User: The target is the KH-like domain of the GTPase Der from Azorhizobium caulinodans: TRIPTNPLNRYLQEATDSHPPPAVSGRRVKIRYMTQPKARPPSFVLFCSRPEALPESYLRYITNGLREAFSLPGVPIRLTLREKG

The starting design is a 69-residue minibinder: PNYYMAINFINYMRFIAEQYPDDPRINAVVRRYIRRALDFLRYGFTDEELYDLIWEFFDAVDEVLEAEQ

Modelled complex:
């Protein structure tokens, strides 16, 4: 099942407001947008600056919240980080 | 081409325009980028091209919101 973009990005805003991404080297990681290119397996792309600065625990926070918020199945969630190219 | 992502991006841009009903600059950006996304749906696109368009849109919105009046 693919999640519509508006509720997906409302979740993203709430999650990042509740637990902001860390500032690294005095610069904040900007999280802009999330989209779901594929439903099986559930696969998401997160648009953010400096994706290498996000700790694995933060990525797990995002994906665990996705699973809970949208009742995703117990299969692994794929999260790809996308920086400006 | 992942048409689902493109269509959902168009819906999200419309949602953004609703958040700034009194700002003609934001609405102009939204209209411009919706036009480009519709061209992608008509003529084809790669995932990479769509990701670049998404980044350009958010950069354009940020530029407008941070500009002094």
């Amino acid at each position: 099942t693919r999640i519509p973009t508006n509720p997906l990005n409302r979740y993203l805003q709430e999650a990042t407001d509740s637990h902001p991404p860390p500032a690294v080297s005095g610069r904040r990681v900007k999280i802009r947008y999330m989209t779901q290119p594929k439903a099986r397996p559930p696969s998401f792309v997160l648009f953010c600056s400096r994706p290498e600065a996000l700790p694995e625990s933060y990525l797990r926070y995002i994906t665990n919240g996705l699973r809970e918020a949208f009742s995703l199945p117990g299969v692994p969630i794929r999260l790809t980080l996308r920086e400006k190219g | 081409p992942n048409y689902y992502m493109a269509i959902n991006f168009i819906n999200y841009m419309r949602f953004i325009a609703e958040q700034y009903p009194d700002d003609p600059r934001i609405n102009a950006v939204v209209r411009r980028y919706i036009r480009r996304a519709l061209d992608f749906l008509r003529y084809g696109f790669t995932d990479e091209e769509l990701y670049d368009l998404i980044w350009e849109f958010f950069d354009a919105v940020d530029e407008v919101l941070e500009a002094e009046q």

Where do they meet?

Expert: Binder helices 1 and 3 cover a strand surface around target Y33, T35 and F47. Helix 1 also reaches target T5, N6, N9 and P37, while acidic residues on helix 3 pair with target K30, R32, R82 and K84. All structures and binding outcomes here are computer predictions, not measurements.

User: Call the best design so far the template. What do the binder mutations P1->D/Y12->F do?

Expert: P1 has no stable contact, and Y12 rests against target T5, N9 and Y33. Predicted affinity falls. F12 keeps those partners and D1 grazes target P37, but binder N2 loses its hydrogen bond to the P37 backbone, which may contribute.

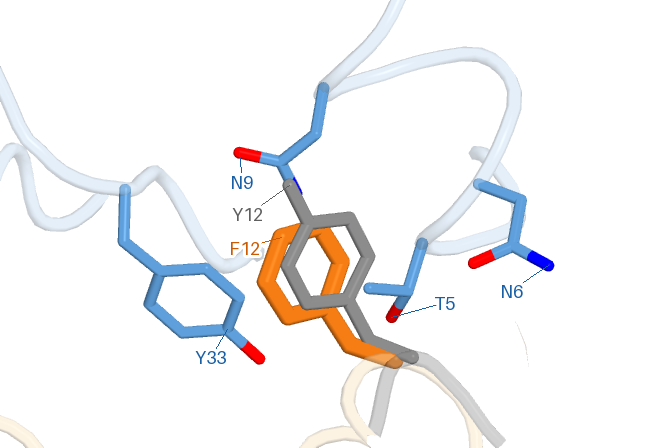
Y12->F beside target T5, N6, N9 and Y33, with the old side chain gray, the new one orange and target residues blue. Only one of the repeated predictions is pictured each time, with dashes for its possible hydrogen bonds; a bond that most other predictions lack is treated as absent in the text.

User: And N2->Y/M5->W/F15->V?

Expert: N2 bonds to target P37, M5 lies against T35 and P37, and F15 against N6. Computed binding goes down. V15 keeps its partner, but Y2 loses the bond and W5 retains only target P37, perhaps being too bulky to settle beside T35.

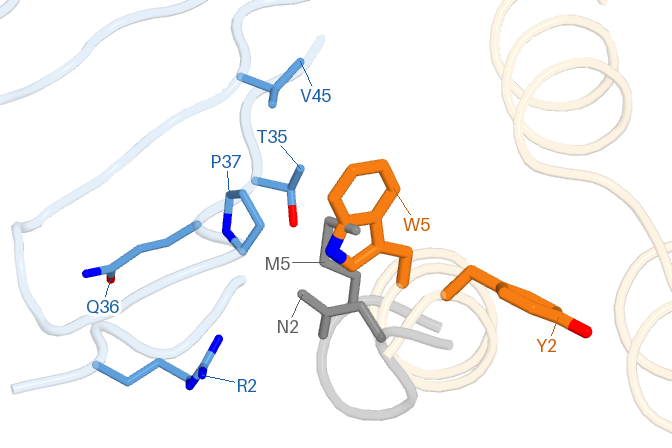
M5->W and N2->Y near target T35, Q36 and P37.

User: What about M5->T/I54->M?

Expert: M5 covers target T35 and P37, and I54 meets Y33 and F47. Predicted binding is weaker. M54 keeps both aromatic partners, while the threonine makes no lasting contact, probably lacking methionine's reach.

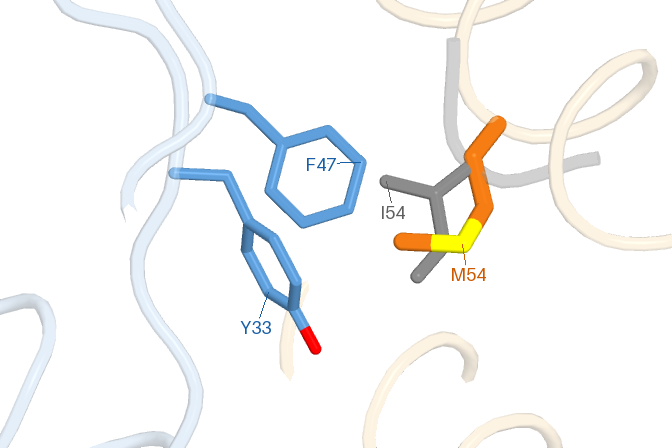
I54->M beside target Y33 and F47.

User: How does M5->T/F58->W fare?

Expert: M5 touches target T35 and P37; F58 lies on R32 and Y33. Predicted affinity falls sharply. The mutant cannot be placed reliably, so crowding by the larger ring is only a guess.

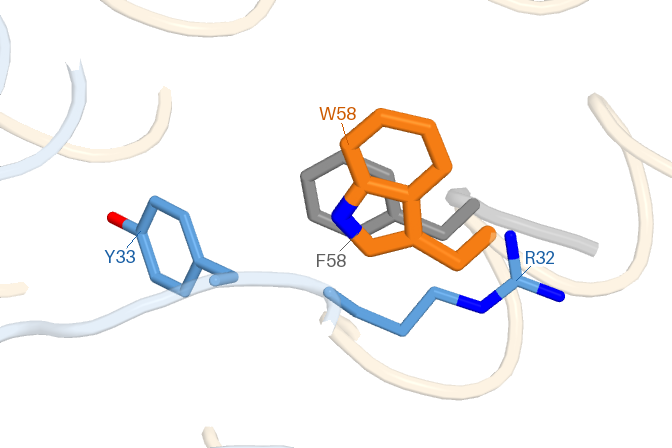
F58->W beside target R32 and Y33.

User: And M5->H/N8->L/E48->T?

Expert: Besides M5's packing, this alters N8, hydrogen-bonded to target T5, and E48, salt-bridged to target R82. Computed binding drops steeply, with no dependable model of the complex. Leucine cannot make that hydrogen bond and threonine has no charge, so several losses may combine.

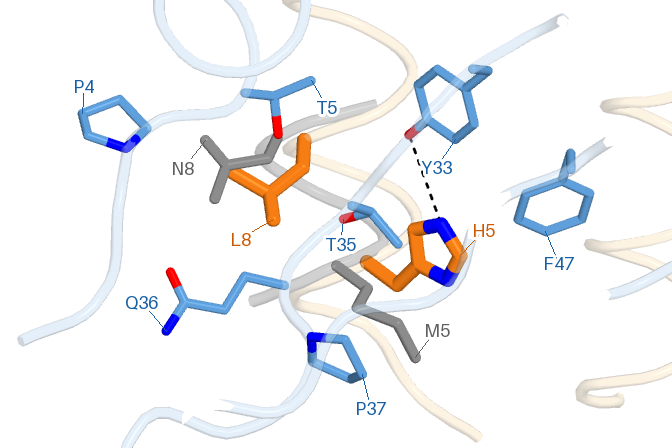
M5->H and N8->L near target T5, T35 and P37.

User: What happens with F15->M/D47->L/Y51->V?

Expert: F15 contacts target N6, D47 has no regular partner, and Y51 leans on target F47 and R82. Predicted affinity rises, and this mutant becomes the template. M15 and V51 keep those contacts, and L47 brushes R82. Binder N8 gains a hydrogen bond to target T35, and the F9 backbone gains one to target Y33, although N2's bond is lost. Smaller side chains may let the helices settle differently, but no single mutation can be credited.

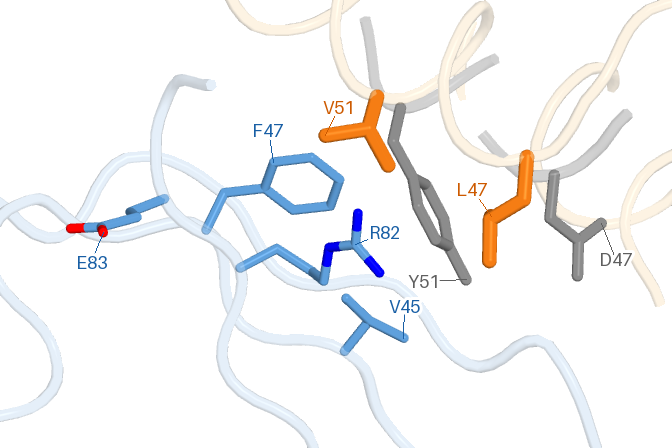
Y51->V and D47->L near target V45, F47 and R82.

User: What about Y4->Q/N8->T/E48->R?

Expert: Y4 rests on target R2, N8 bonds to T5 and T35, and E48 pairs with R82. Predicted binding is much weaker. Q4 still meets R2, but T8 touches target T5 without either hydrogen bond, and R48 only skims target E83, K84 and G85. The lost bonds and a positive charge near R82 are plausible causes.

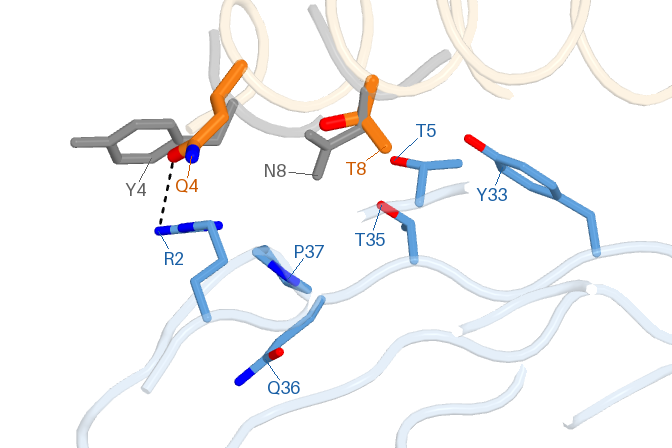
N8->T and Y4->Q near target R2, T5 and T35.

User: And Y4->S/I54->R/W55->I?

Expert: Y4 meets target R2, I54 sits on Y33 and F47, and W55 spans R32, F47, C48, E83 and K84. The set is expected to reduce affinity greatly, and its placement is uncertain. Putting a charge against the aromatic patch while removing the broad indole ring is probably costly.

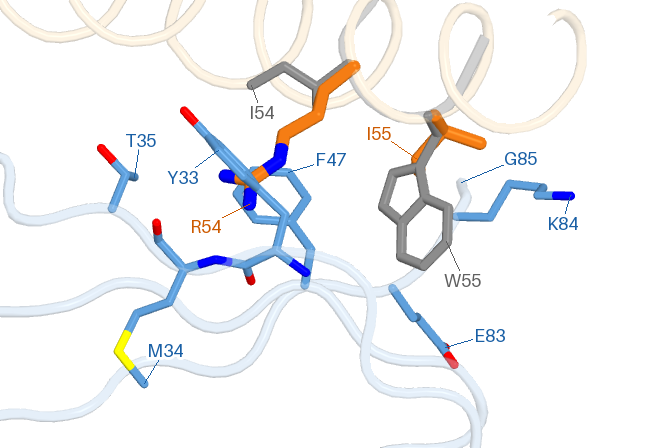
W55->I and I54->R overlaid on the template's pose, near target Y33, F47 and K84.

User: How about N8->T/V51->F/F58->D?

Expert: N8 bonds to target T5 and T35, V51 contacts F47 and R82, and F58 covers R32 and Y33. Computed binding goes far down. No trustworthy arrangement emerges, though aspartate seems a poor substitute for a ring lying against target Y33.

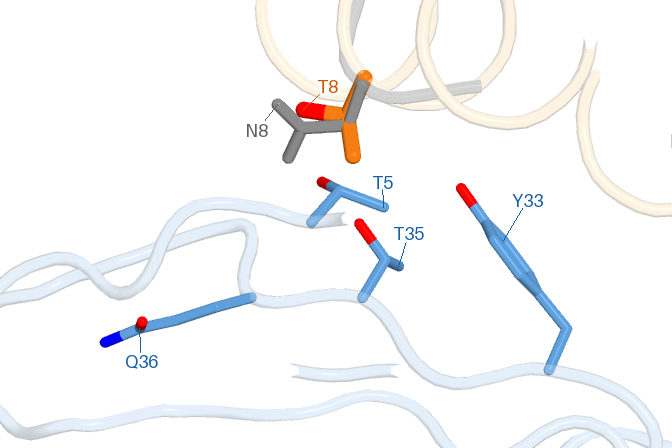
N8->T overlaid on the template's pose, near target T5, Y33 and T35.

User: What does M5->H/M15->S do?

Expert: In this template M5 touches target T35, P37 and F47, and M15 touches N6. Predicted affinity falls a long way. H5 keeps only P37, S15 hardly reaches N6, and binder N8 loses both hydrogen bonds. The methionines' packing may help hold N8 in position.

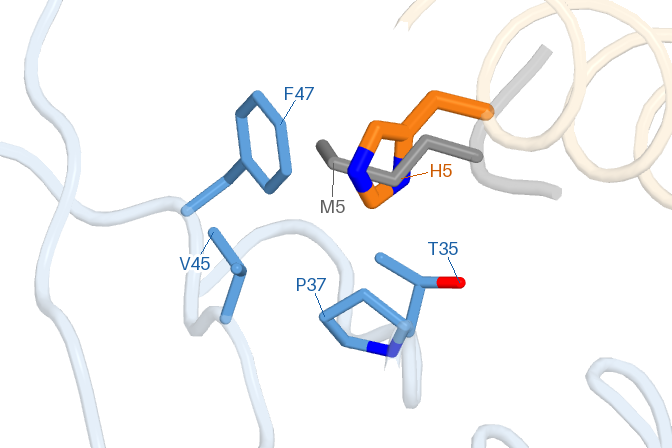
M5->H beside target T35, P37, V45 and F47.

User: And N8->Y/I54->F/W55->I?

Expert: N8 bonds to target T5 and T35, while I54 and W55 cover the area around target F47. The combination is predicted to weaken binding severely. Its contacts are unresolved; the two new rings may fit badly, and isoleucine offers less surface than tryptophan.

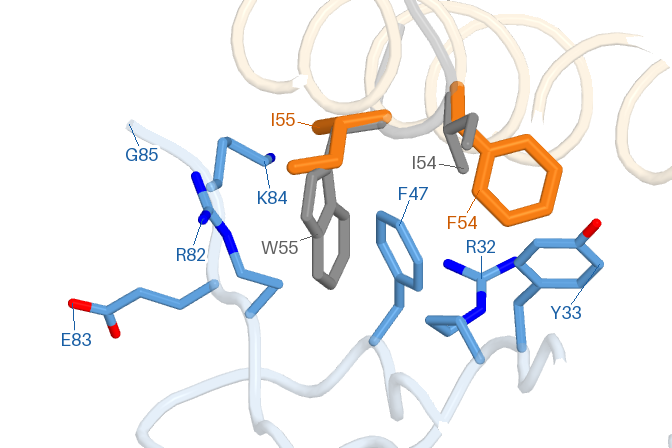
W55->I and I54->F overlaid on the template's pose, near target R32, Y33 and F47.

User: What about Y12->L/D52->P?

Expert: Y12 lies against target T5, N9 and Y33, while D52 now just grazes G85. Predicted binding is far weaker, with no reliable bound structure. Proline lacks the backbone NH that a helix uses and may distort helix 3; losing the ring at 12 could also matter.

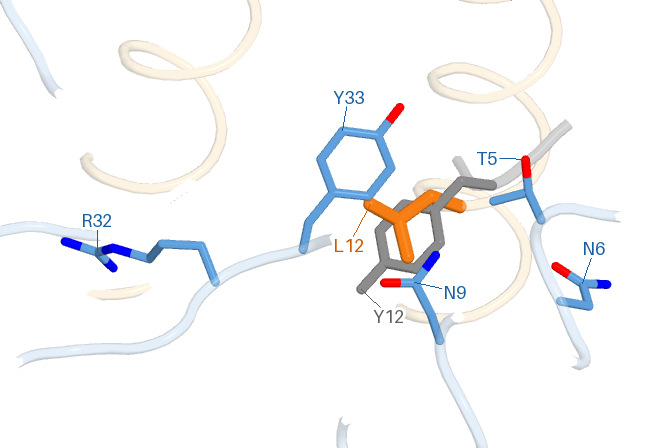
Y12->L beside target T5, N9 and Y33.

User: And Y4->E/D52->Q/I54->F?

Expert: Y4 contacts target R2, D52 skims G85, and I54 meets Y33 and F47. Computed binding drops heavily, leaving the binder's position unclear. Phenylalanine may crowd the target's aromatic pair, but its effect is not isolated.

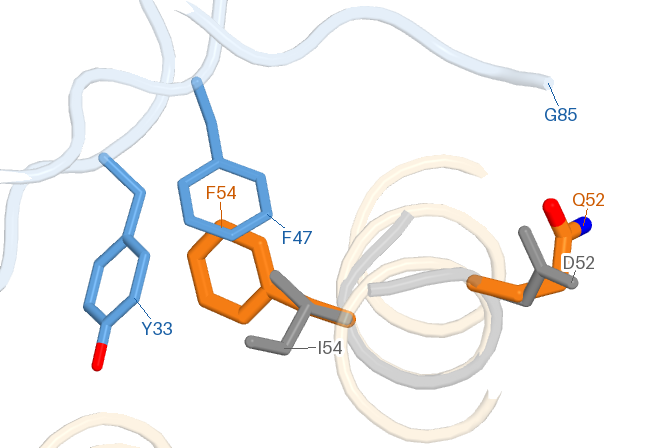
I54->F and D52->Q overlaid on the template's pose, near target Y33, F47 and G85.

User: How does Y4->V/E18->R fare?

Expert: Y4 rests on target R2, and E18 has no steady partner. The pair is expected to enhance affinity and is carried forward as the template. V4 sits against target P37, and binder N8 trades its bond to target T5 for one to the Q36 backbone. Compact valine may suit the proline ring. R18 makes no lasting contact, so contacts do not explain any part it plays.

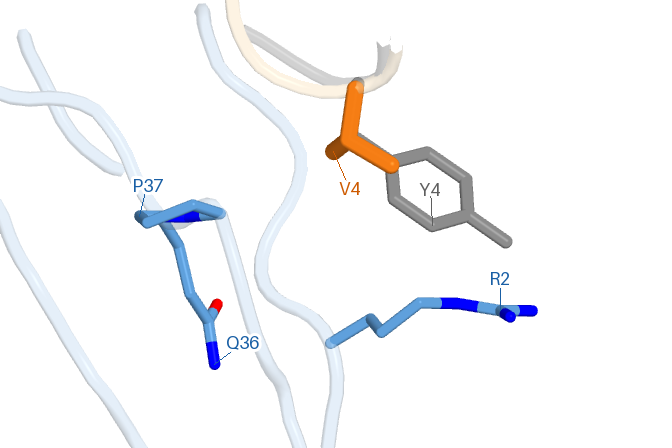
Y4->V beside target R2, Q36 and P37.

User: And N2->L/N11->I/Y12->F?

Expert: Neither asparagine holds a contact here, while Y12 touches target T5, N9 and Y33. Computed binding goes up, making this the template. L2 stays free, I11 brushes target T5 and N6, and F12 keeps N9 and Y33. Binder N8 switches back from target Q36 to T5, and binder P1 and F9 settle against target P37 and Y33, respectively. Helix 1 may be seated better. Y12->F also appeared in a mutant with weaker predicted binding, so it is not clearly helpful alone.

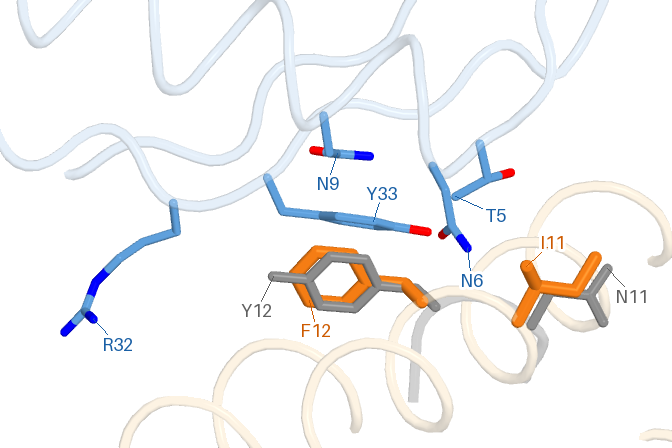
Y12->F and N11->I near target T5, N6, N9 and Y33.

User: What happens with M5->L/D52->L/F58->Y?

Expert: M5 lies on target T35 and P37, D52 grazes G85, and F58 meets R32 and Y33. Predicted affinity falls sharply, and no clear binding mode remains. Even leucine's branching at 5 or an added hydroxyl at 58 may be hard to accommodate.

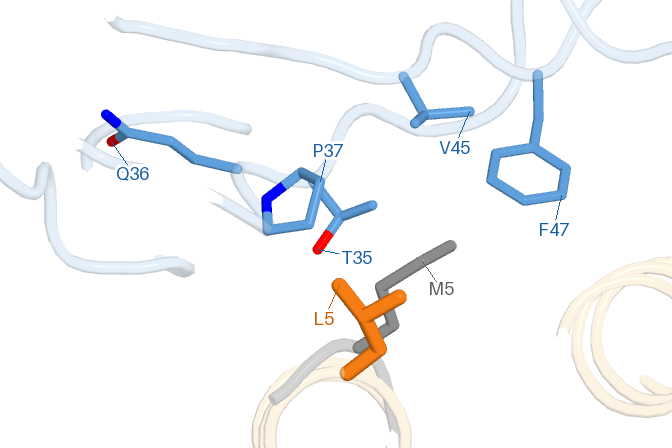
M5->L overlaid on the template's pose, near target T35, P37 and F47.

User: What about V4->D/F9->D/F58->Q?

Expert: V4 touches target P37, F9 meets Y33 through packing and a backbone hydrogen bond, and F58 covers R32 and Y33. Predicted binding is much weaker. The complex is too uncertain to read, but making three nonpolar side chains charged or polar probably removes important packing.

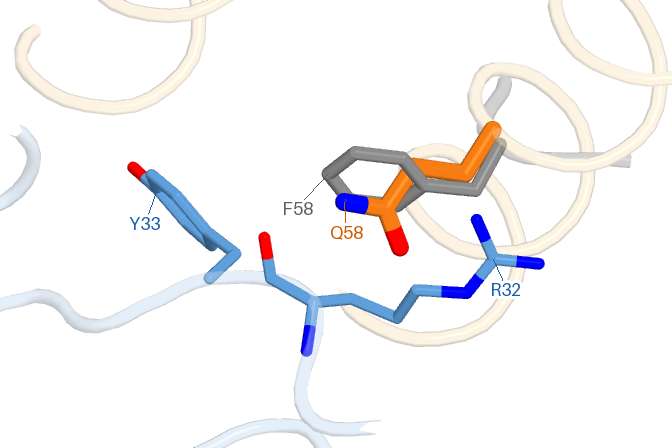
F58->Q overlaid on the template's pose, beside target R32 and Y33.

User: And I11->Q/F58->Q?

Expert: I11 lightly touches target T5 and N6, and F58 sits on R32 and Y33. Computed binding goes down steeply, without a credible placement. Since I11 is peripheral, losing the F58 ring is the likelier cause.

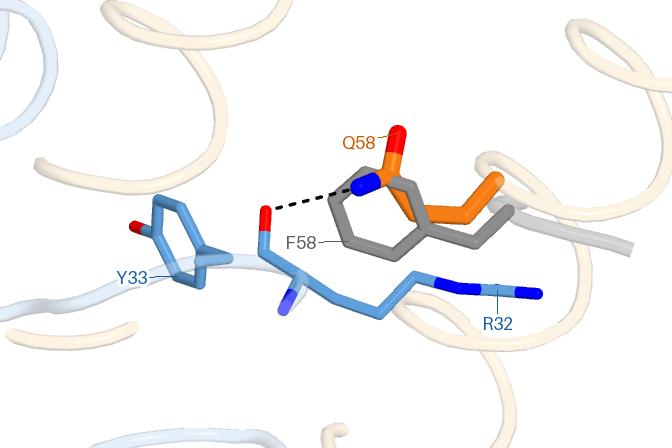
F58->Q beside target R32 and Y33.

User: How about V4->T/I11->T?

Expert: V4 rests on target P37, and I11 skims T5 and N6. Predicted affinity is essentially unchanged, so the template stays. Both threonines keep those contacts, and binder N8 adds a bond to the target Q36 backbone. Threonine is branched like the residues it replaces, which may be enough here.

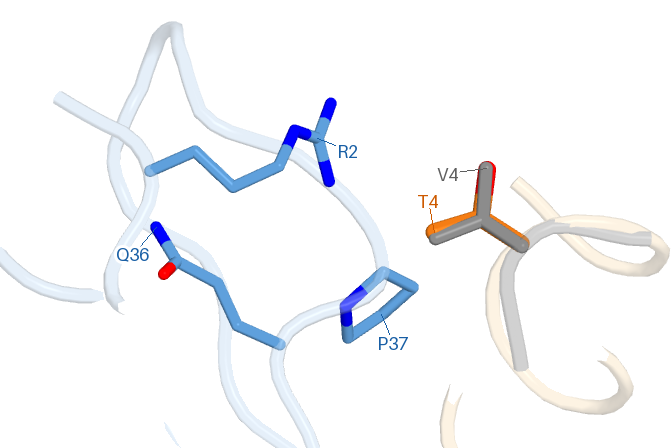
V4->T beside target R2, Q36 and P37.

User: Which design is best overall?

Expert: The one carrying N2->L/Y4->V/N11->I/Y12->F/F15->M/E18->R/D47->L/Y51->V. Its predicted binding is far stronger than the starting design's, and its interface is modelled with confidence.

Its sequence is: PLYVMAINFIIFMRMIARQYPDDPRINAVVRRYIRRALDFLRYGFTLEELVDLIWEFFDAVDEVLEAEQ

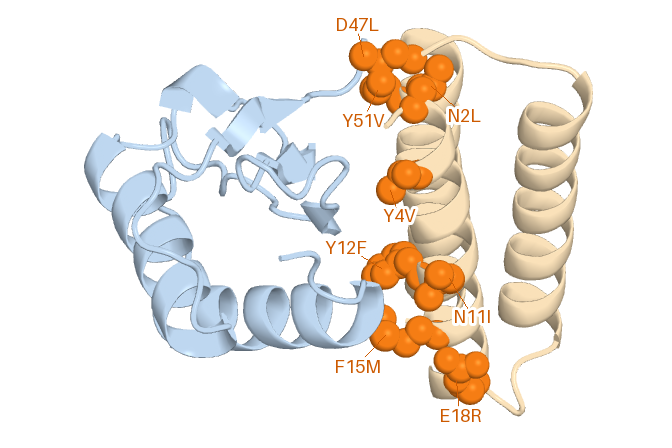
The final complex, with the target pale blue, the binder pale orange and side chains that differ from the start as orange spheres.

User: What does this target want from a binder?

Expert: The predictions favor nonpolar cover for target Y33 and F47: aromatic F9 and F12 from helix 1, with compact V51 and I54 and aromatic W55 and F58 from helix 3. Beside that patch, they favor a flexible methionine at 5 against target T35 and P37, and an asparagine at 8 bonding to target T5 and T35. Acidic E48, D59 and D62 pair with target R82, K84 and R32, respectively. At the edges, valine or threonine suits binder position 4, isoleucine or threonine suits 11, and methionine suits 15.

Every mutant that replaces binder M5, N8, E48, I54, W55 or F58 has weaker predicted binding, though mutations always come in groups, so individual roles are inferred. The predictions argue against charged or polar replacements over the aromatic patch, a positive charge facing target R82, and proline within helix 3.